Mutating an antibody Fv against an acyl-CoA thioesterase

Target, an acyl-CoA thioesterase from an Acidobacteriota bacterium: MDIAPGFRYARQVQFAETDMAGIVHFSVFFRYMEEAEHALWRAAGLTIARPGETTGWPRVATTFDFKAPLRFQDEFVVEVRLGLATRRTLLYEFTLLRDDKVIGAGTVTTAFVSKLPGEPMKALDLPSDVVRRLRDACT

Starting antibody Fv: VH: QVQLQQPGAELVKPGASVKLSCKASGYTFTRSYMHWVKQRPGRGLEWIGRIRPYTDIAKYNEKFKSKATLTVDKPSSTAYMQLSSLTSEDSAVYYCARSHGENPFSFAYWGQGTTVTVSS VL: QAVVTQESALTTSPGETVTLTCRSSTGADDGINYFNWVQEKPDHLFTGLIGGTDERLPGVPARFSGSLIGNKAALTITGAQTEDEAIYFCALSNIFSSVFGGGTKLTVL

This is the structural model for those sequences.
Amino acid sequence: MDIAPGFRYARQVQFAETDMAGIVHFSVFFRYMEEAEHALWRAAGLTIARPGETTGWPRVATTFDFKAPLRFQDEFVVEVRLGLATRRTLLYEFTLLRDDKVIGAGTVTTAFVSKLPGEPMKALDLPSDVVRRLRDACT
Amino acid sequence: QVQLQQPGAELVKPGASVKLSCKASGYTFTRSYMHWVKQRPGRGLEWIGRIRPYTDIAKYNEKFKSKATLTVDKPSSTAYMQLSSLTSEDSAVYYCARSHGENPFSFAYWGQGTTVTVSS
Amino acid sequence: QAVVTQESALTTSPGETVTLTCRSSTGADDGINYFNWVQEKPDHLFTGLIGGTDERLPGVPARFSGSLIGNKAALTITGAQTEDEAIYFCALSNIFSSVFGGGTKLTVL
Repeated sequence: MDIAPGFRYARQVQFAETDMAGIVHFSVFFRYMEEAEHALWRAAGLTIARPGETTGWPRVATTFDFKAPLRFQDEFVVEVRLGLATRRTLLYEFTLLRDDKVIGAGTVTTAFVSKLPGEPMKALDLPSDVVRRLRDACT
Repeated sequence: QVQLQQPGAELVKPGASVKLSCKASGYTFTRSYMHWVKQRPGRGLEWIGRIRPYTDIAKYNEKFKSKATLTVDKPSSTAYMQLSSLTSEDSAVYYCARSHGENPFSFAYWGQGTTVTVSS
Repeated sequence: QAVVTQESALTTSPGETVTLTCRSSTGADDGINYFNWVQEKPDHLFTGLIGGTDERLPGVPARFSGSLIGNKAALTITGAQTEDEAIYFCALSNIFSSVFGGGTKLTVL
């Protein structure tokens, strides 16, 4: 009601993701964000990377704010929304939810680049068709 | 019609605290970010911080980290800023400003401001 | 700590195109930083104009546009009108913070 839910990626904490205190290690939350991003791409009918591809989507910034721990076998959802899309960069906003409580929130900003063999990476304008399809998959 | 309603004035004593309100209407409160901005007479603007009502997560200008606390009340669609340990340097007009849509950094709609006067 | 610098004052005439600039001490890299423009009219009437460096906000007249020119952000008013006389602030924003410039007083004679 208050906000459109965006794209949702369901997850359950695995044993290998926890530390000695029995909670998810802080670095694993960044992997959860990446999993949700890739799941969004698949839902949009897109492939984010293929062998031999001459373009790429490097990360240029990321953040995560930790509010509550997750434990082995906890079920949670990663909610993905597309934030600001400029000519050159795309901002993803992530909210991790368990039992309707925010347990953490983060962001990933990506750029779009050429990566031709033997040449430096070059920033490109975001492909408008890709951004549109990702945005549509978040509704 | 987006509206951000702020009280016109607050008169407070040095050393006290004040809690400023910004009541939002005309949009879904949790779909935007809320900024707070300070303006002293004859001076420019200072960004105090930003809160996202959806997550209750706030970011602060380092200058204001020990001075201001941002909170929200989702049922009443109201954002709050508490200013603590008031001094004459805190006498200013304080605005709330709402971001536009999915752009957390914009300052699209503004309240009319609350004039805080710290009198000795 | 970024410092955002704007012209203190500019004068234009009705019908002319005027460009206000905004420079950050950390440069105009738009990879993770974005410029915003805000108009202040008399009696503390603030209106957002531009977000995300070049996105015109809702209800803002088409004569206002935002861009990057070299290492500066720019607000261009194409065909200035007398009602555009105001103070214009830019803000440099990222995920962590926002910093306002000192504002440009635009006079339309």

The site lies mostly on the target's strands, where nonpolar L84 and L91 accompany several threonines and the charged D65, E79, R81 and E93. Loop residues, including D2, I3 and K67, and the helical R135 complete it.

Antibody residues are marked HC (heavy chain) or LC (light chain) and numbered sequentially along each chain; unmarked residues belong to the target. Each variant is built on the best design so far, the incumbent, and compared with it. All structures and binding effects here are computed, not measured.

1. Problem: HC Y33 in CDR-H1 hydrogen-bonds to E93, and HC K59 in CDR-H2 forms a salt bridge with D65. How does HC Y33Q/K59N fare? Solution: It ranks far worse. The glutamine only grazes E93, and the asparagine has no lasting target contact. Losing both polar links probably outweighs a new salt bridge from HC E102 to R135, though neither mutation can be blamed separately.

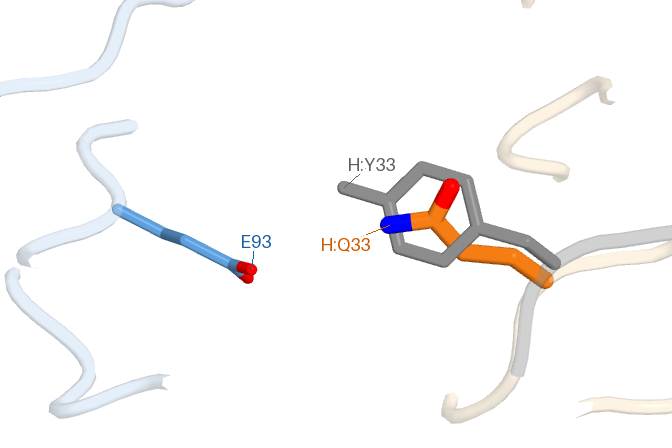
HC Y33Q beside E93, with the old side chain in gray, the new one in orange and the target in blue. Only one of the repeated predictions is pictured each time, with dashes for its possible hydrogen bonds; the text follows the consensus of the predictions, so the two can differ.

2. Problem: HC Y54 in CDR-H2 lies against I3, E79 and T95 and hydrogen-bonds to E79. What follows when HC Y54F removes its hydroxyl? Solution: The mutation is predicted to destabilize the complex. Phenylalanine rests on T95 and L97 without the E79 bond, and the hydrogen bonds from HC Y33 to E93 and LC Y34 to T89 also disappear. The hydroxyl may help seat the ring on this partly polar surface.

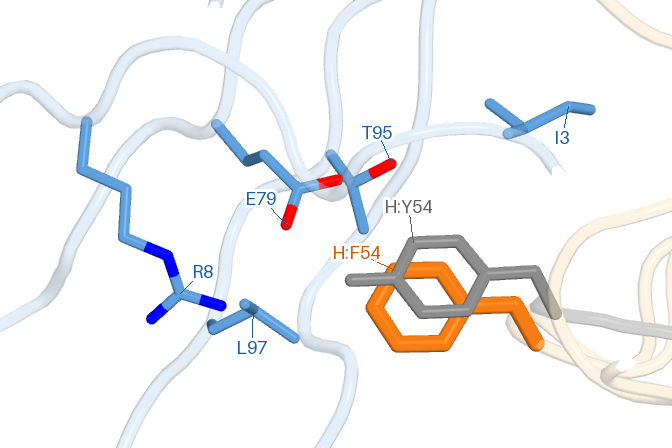
HC Y54F with I3, E79, T95 and L97.

3. Problem: HC R31 in CDR-H1 touches I3, while HC E102 in CDR-H3 pairs with R81 but sits near the like-charged E93. What does HC R31Y/E102D do? Solution: It scores above the starting design and becomes the incumbent. The tyrosine spreads over D2, I3, A4 and P5. The aspartate forms salt bridges with R81 and R135, contacts G83 and makes a backbone-to-backbone hydrogen bond with L84. Broader packing, a better-seated CDR-H3 or both could explain the gain.

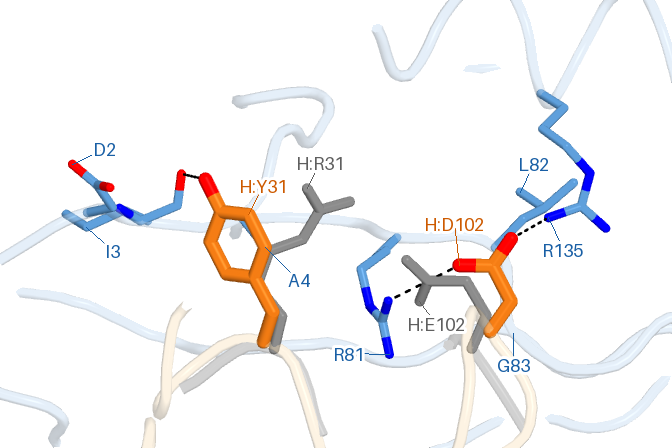
HC R31Y/E102D with D2, I3, A4, R81, G83 and R135.

4. Problem: LC I95 in CDR-L3 rests against T63. How does LC I95V, one carbon smaller, compare? Solution: It comes out ahead in the prediction and is carried forward. Valine makes only light contact with T63, L91 and T107. A smaller branched side chain may fit more easily against these strands, but the contacts alone do not explain the gain.

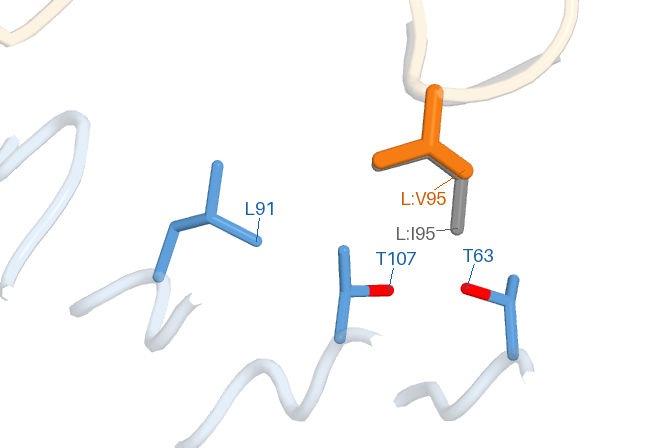
LC I95V with T63, L91 and T107.

5. Problem: LC G31 in CDR-L1 hydrogen-bonds to T89 through its backbone. What is the effect of LC G31S? Solution: The variant ranks about level with the incumbent, which stays. Serine keeps the same bond, and its hydroxyl apparently adds nothing useful.

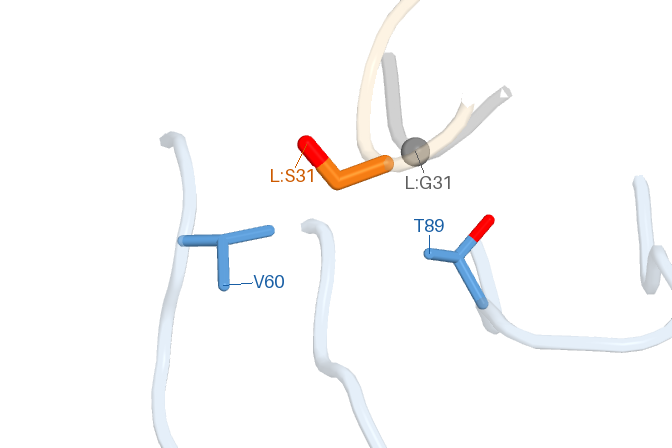
LC G31S with V60 and T89.

6. Problem: HC N103 in CDR-H3 lies against L84, and LC V95 brushes T63, L91 and T107. Where does HC N103S/LC V95I rank? Solution: It scores far below the incumbent. Serine hardly reaches L84, isoleucine only skims T63 and T107, and HC D102 loses its G83 contact and backbone bond to L84. Restoring isoleucine undoes an earlier gain, and the shorter serine may add to the cost by loosening CDR-H3.

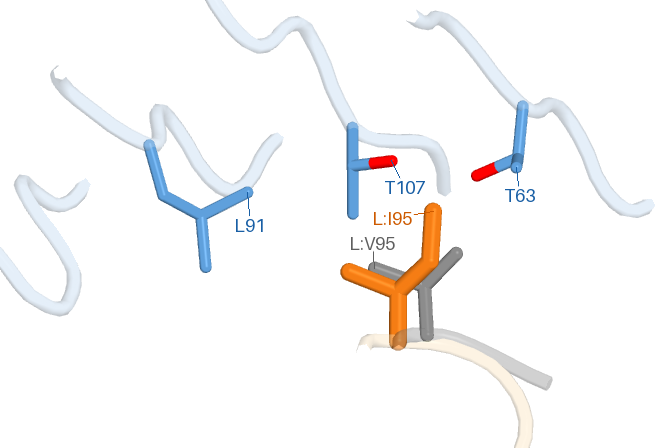
LC V95I with T63, L91 and T107.

7. Problem: LC G31 has no side chain to accompany its backbone bond to T89. Does LC G31L change the ranking? Solution: It is predicted to be tolerated, with no clear gain, so glycine stays. Leucine keeps the bond and leans on T89, and LC Y34 gains a hydrogen bond to that residue, while HC P104 loses contact with L91. These changes may offset one another.

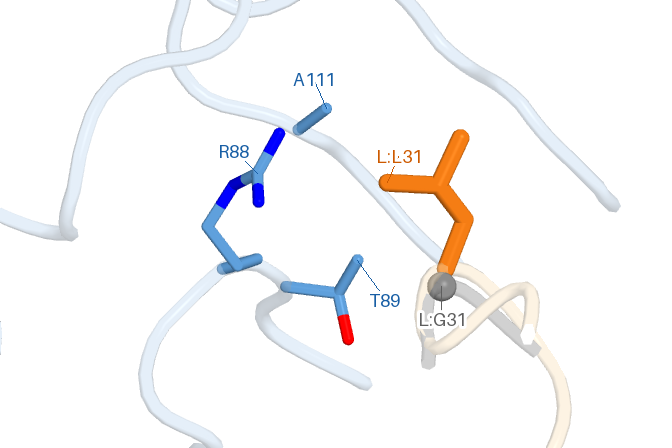
LC G31L with R88, T89 and A111.

8. Problem: HC T55 in CDR-H2 touches V102, and its backbone hydrogen-bonds to K67. What happens with HC T55E? Solution: The variant ranks worse. Glutamate keeps the K67 bond, contacts A105 and hydrogen-bonds to T95, while HC R52 trades its own T95 bond for a salt bridge with E93. The cost of partly burying a carboxylate may exceed the value of the new contacts.

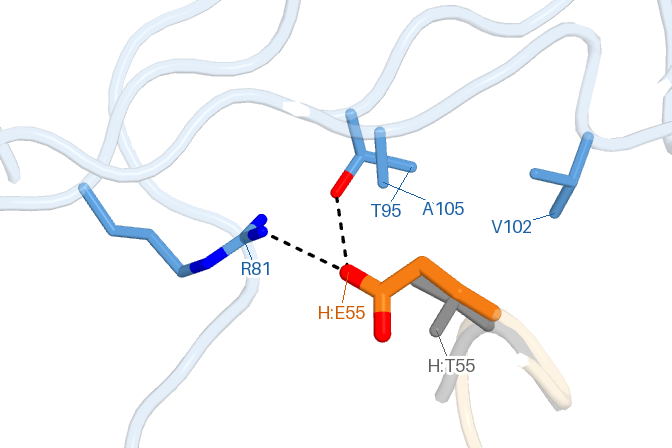
HC T55E with R81, T95, V102 and A105.

9. Problem: HC D102 pairs with R81 and R135, touches G83 and bonds to the L84 backbone; LC G52 in CDR-L2 just grazes L84. How does HC D102V/LC G52L perform? Solution: It is predicted to be highly damaging. Leucine settles against L84, but valine makes only faint contact with G83, L84 and R135, without the salt bridges or backbone bond. Valine may unseat the loop, or leucine may crowd it; the paired mutations leave this open.

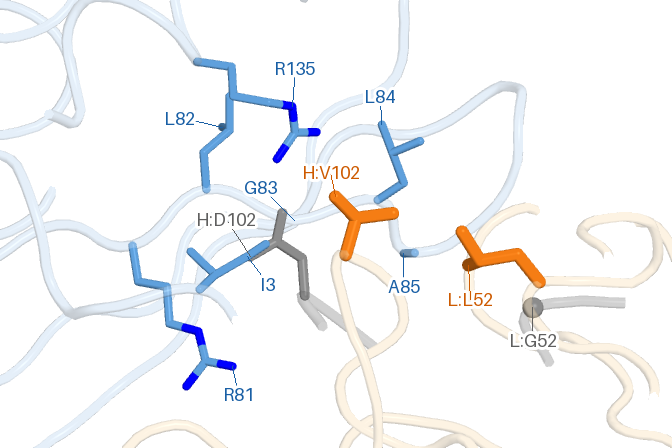
HC D102V/LC G52L with R81, G83, L84 and R135.

10. Problem: HC F105 in CDR-H3 covers L84 and L91. What does HC F105W make of this nonpolar patch? Solution: It comes out behind in the prediction. Tryptophan retains only L91, and the links from HC D102 to R81 and HC R52 to T95 are lost. The larger ring probably fits the two leucines less well.

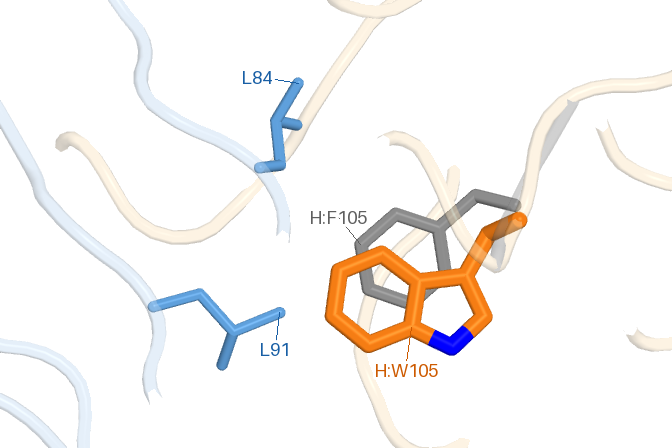
HC F105W with L84 and L91.

11. Problem: HC N103 sits against L84. How does HC N103W compare with the incumbent? Solution: It ranks far worse. Tryptophan still contacts L84, but neighboring HC D102 loses its R81 salt bridge and G83 contact. Since the serine variant also disturbs that neighbor, asparagine may have the size and polarity that support this loop's shape.

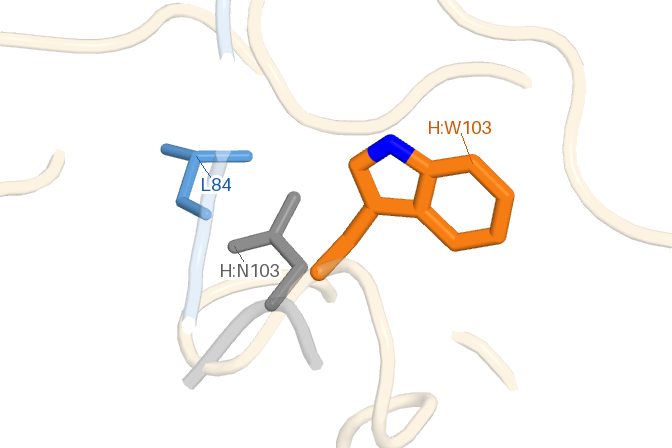
HC N103W with L84.

12. Problem: HC Y27 in CDR-H1 makes only glancing contact with D2. What comes of HC Y27V? Solution: It scores below the incumbent. Valine has no persistent target contact; elsewhere, HC Y31 gains contact with R81 and HC R52 loses its T95 bond. So faint an original contact hardly explains the drop, and the tyrosine may instead help shape CDR-H1.

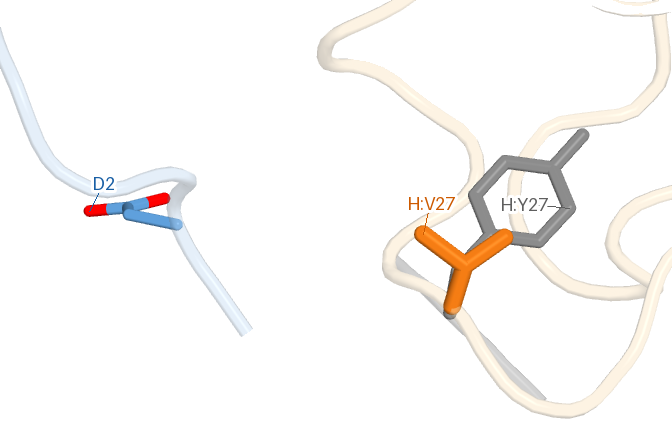
HC Y27V with D2.

13. Problem: HC Y54 hydrogen-bonds to E79 and rests on E79 and T95. What is expected of HC Y54D? Solution: It is predicted to destabilize the complex. Aspartate gains a salt bridge with R81, but HC D102 loses its own, and the new charge lies close to E79. Repulsion and the missing ring contacts probably both count against it.

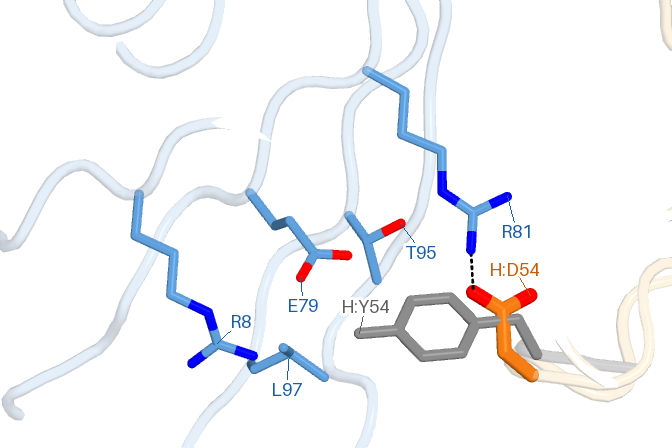
HC Y54D with E79, R81 and T95.

14. Problem: HC D102 forms salt bridges with R81 and R135, lies against G83 and R135, and shares a backbone bond with L84. How does the charge reversal HC D102R fare? Solution: It is predicted to be advantageous and becomes the incumbent. Arginine keeps the L84 bond, contacts I3, G83 and R135, and hydrogen-bonds to the L82 backbone. HC R52 exchanges its T95 bond for a salt bridge with E93, HC Y54 meets R81, and LC V95 settles onto T63. Longer reach and backbone bonding seem to outweigh the lost salt bridges and the like charge of nearby R135.

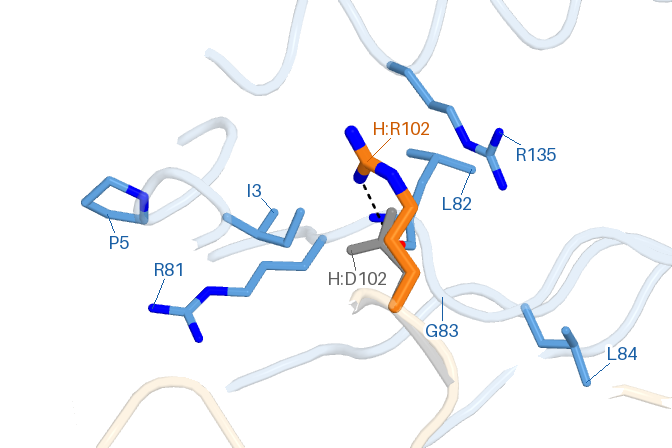
HC D102R with I3, R81, L82, G83, L84 and R135.

15. Problem: HC Y54 now lies against E79, R81 and T95, still hydrogen-bonded to E79. What does HC Y54W do? Solution: It comes out far behind in the prediction. Tryptophan also bonds to E79, but rests on T95 and L97. HC T28 loses its hydrogen bond to D2, HC R52 its E93 salt bridge and HC T55 its K67 bond. The bulkier ring probably displaces its neighbors, so an E79 bond alone appears insufficient.

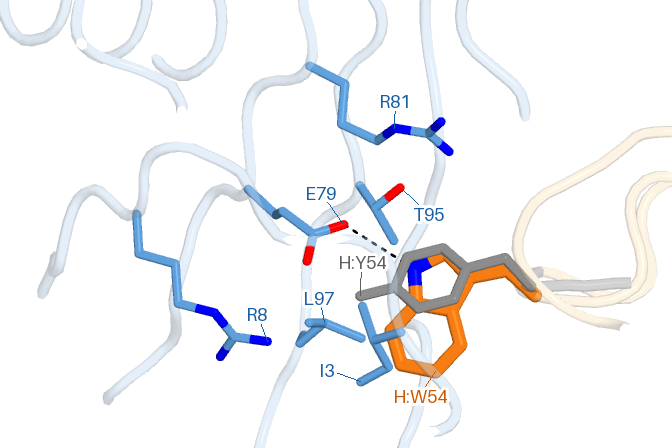
HC Y54W with E79, R81, T95 and L97.

16. Problem: LC F96 in CDR-L3 touches T63. Where does LC F96V place? Solution: It scores about the same as the incumbent and is not adopted. Valine makes no sustained target contact, and LC V95 also loses its packing against T63. The ring's contact therefore seems to contribute little.

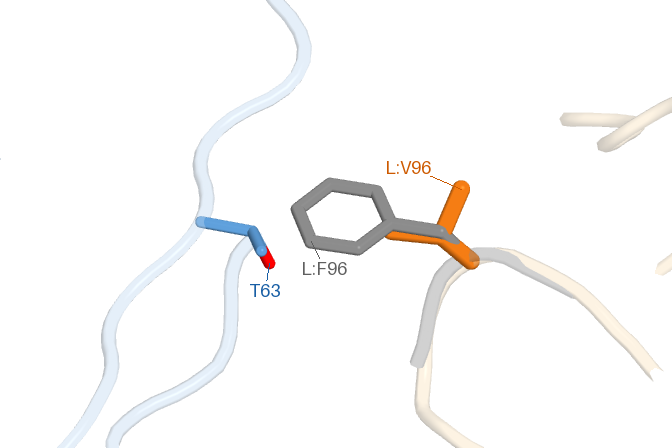
LC F96V with T63.

The best design is variant 14, which differs from the start by HC R31Y/E102R and LC I95V. It ranks far better than the starting antibody, and its interface is predicted with confidence.

Final sequence: VH: QVQLQQPGAELVKPGASVKLSCKASGYTFTYSYMHWVKQRPGRGLEWIGRIRPYTDIAKYNEKFKSKATLTVDKPSSTAYMQLSSLTSEDSAVYYCARSHGRNPFSFAYWGQGTTVTVSS VL: QAVVTQESALTTSPGETVTLTCRSSTGADDGINYFNWVQEKPDHLFTGLIGGTDERLPGVPARFSGSLIGNKAALTITGAQTEDEAIYFCALSNVFSSVFGGGTKLTVL

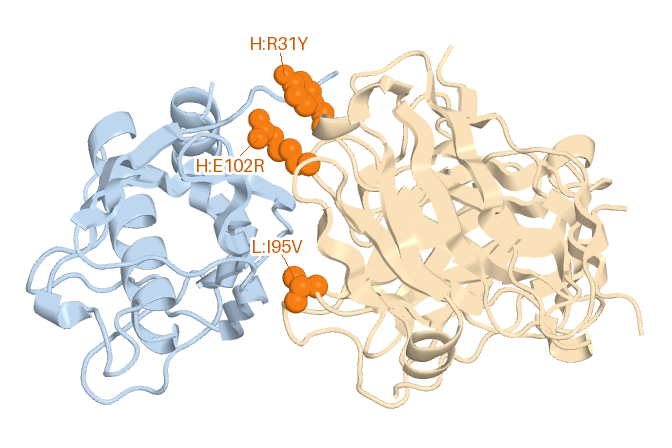
The final complex, with the target in pale blue, the antibody in pale orange and the side chains that differ from the start as orange spheres.

On the polar part of this target, the predictions favor tyrosine at HC 54, whose modest ring and hydroxyl appear to suit E79, R81 and T95. They also favor keeping HC Y33 and HC K59, tested only together, as partners for E93 and D65.

Around L84 and L91, they favor a CDR-H3 with arginine at HC 102 reaching the target backbone, asparagine at HC 103 and phenylalanine at HC 105. Valine is preferred to isoleucine at LC 95. Tyrosine at HC 31 covers D2 and I3, although its separate contribution is untested. LC 31 and LC 96 accept the replacements tried.

The predictions argue against tryptophan at HC 54, HC 103 or HC 105, acidic side chains at HC 54 or HC 55, and valine in place of the HC Y27 ring. Overall, they favor side chains that fit the surface and preserve neighboring hydrogen bonds over those that merely add bulk or an opposite charge.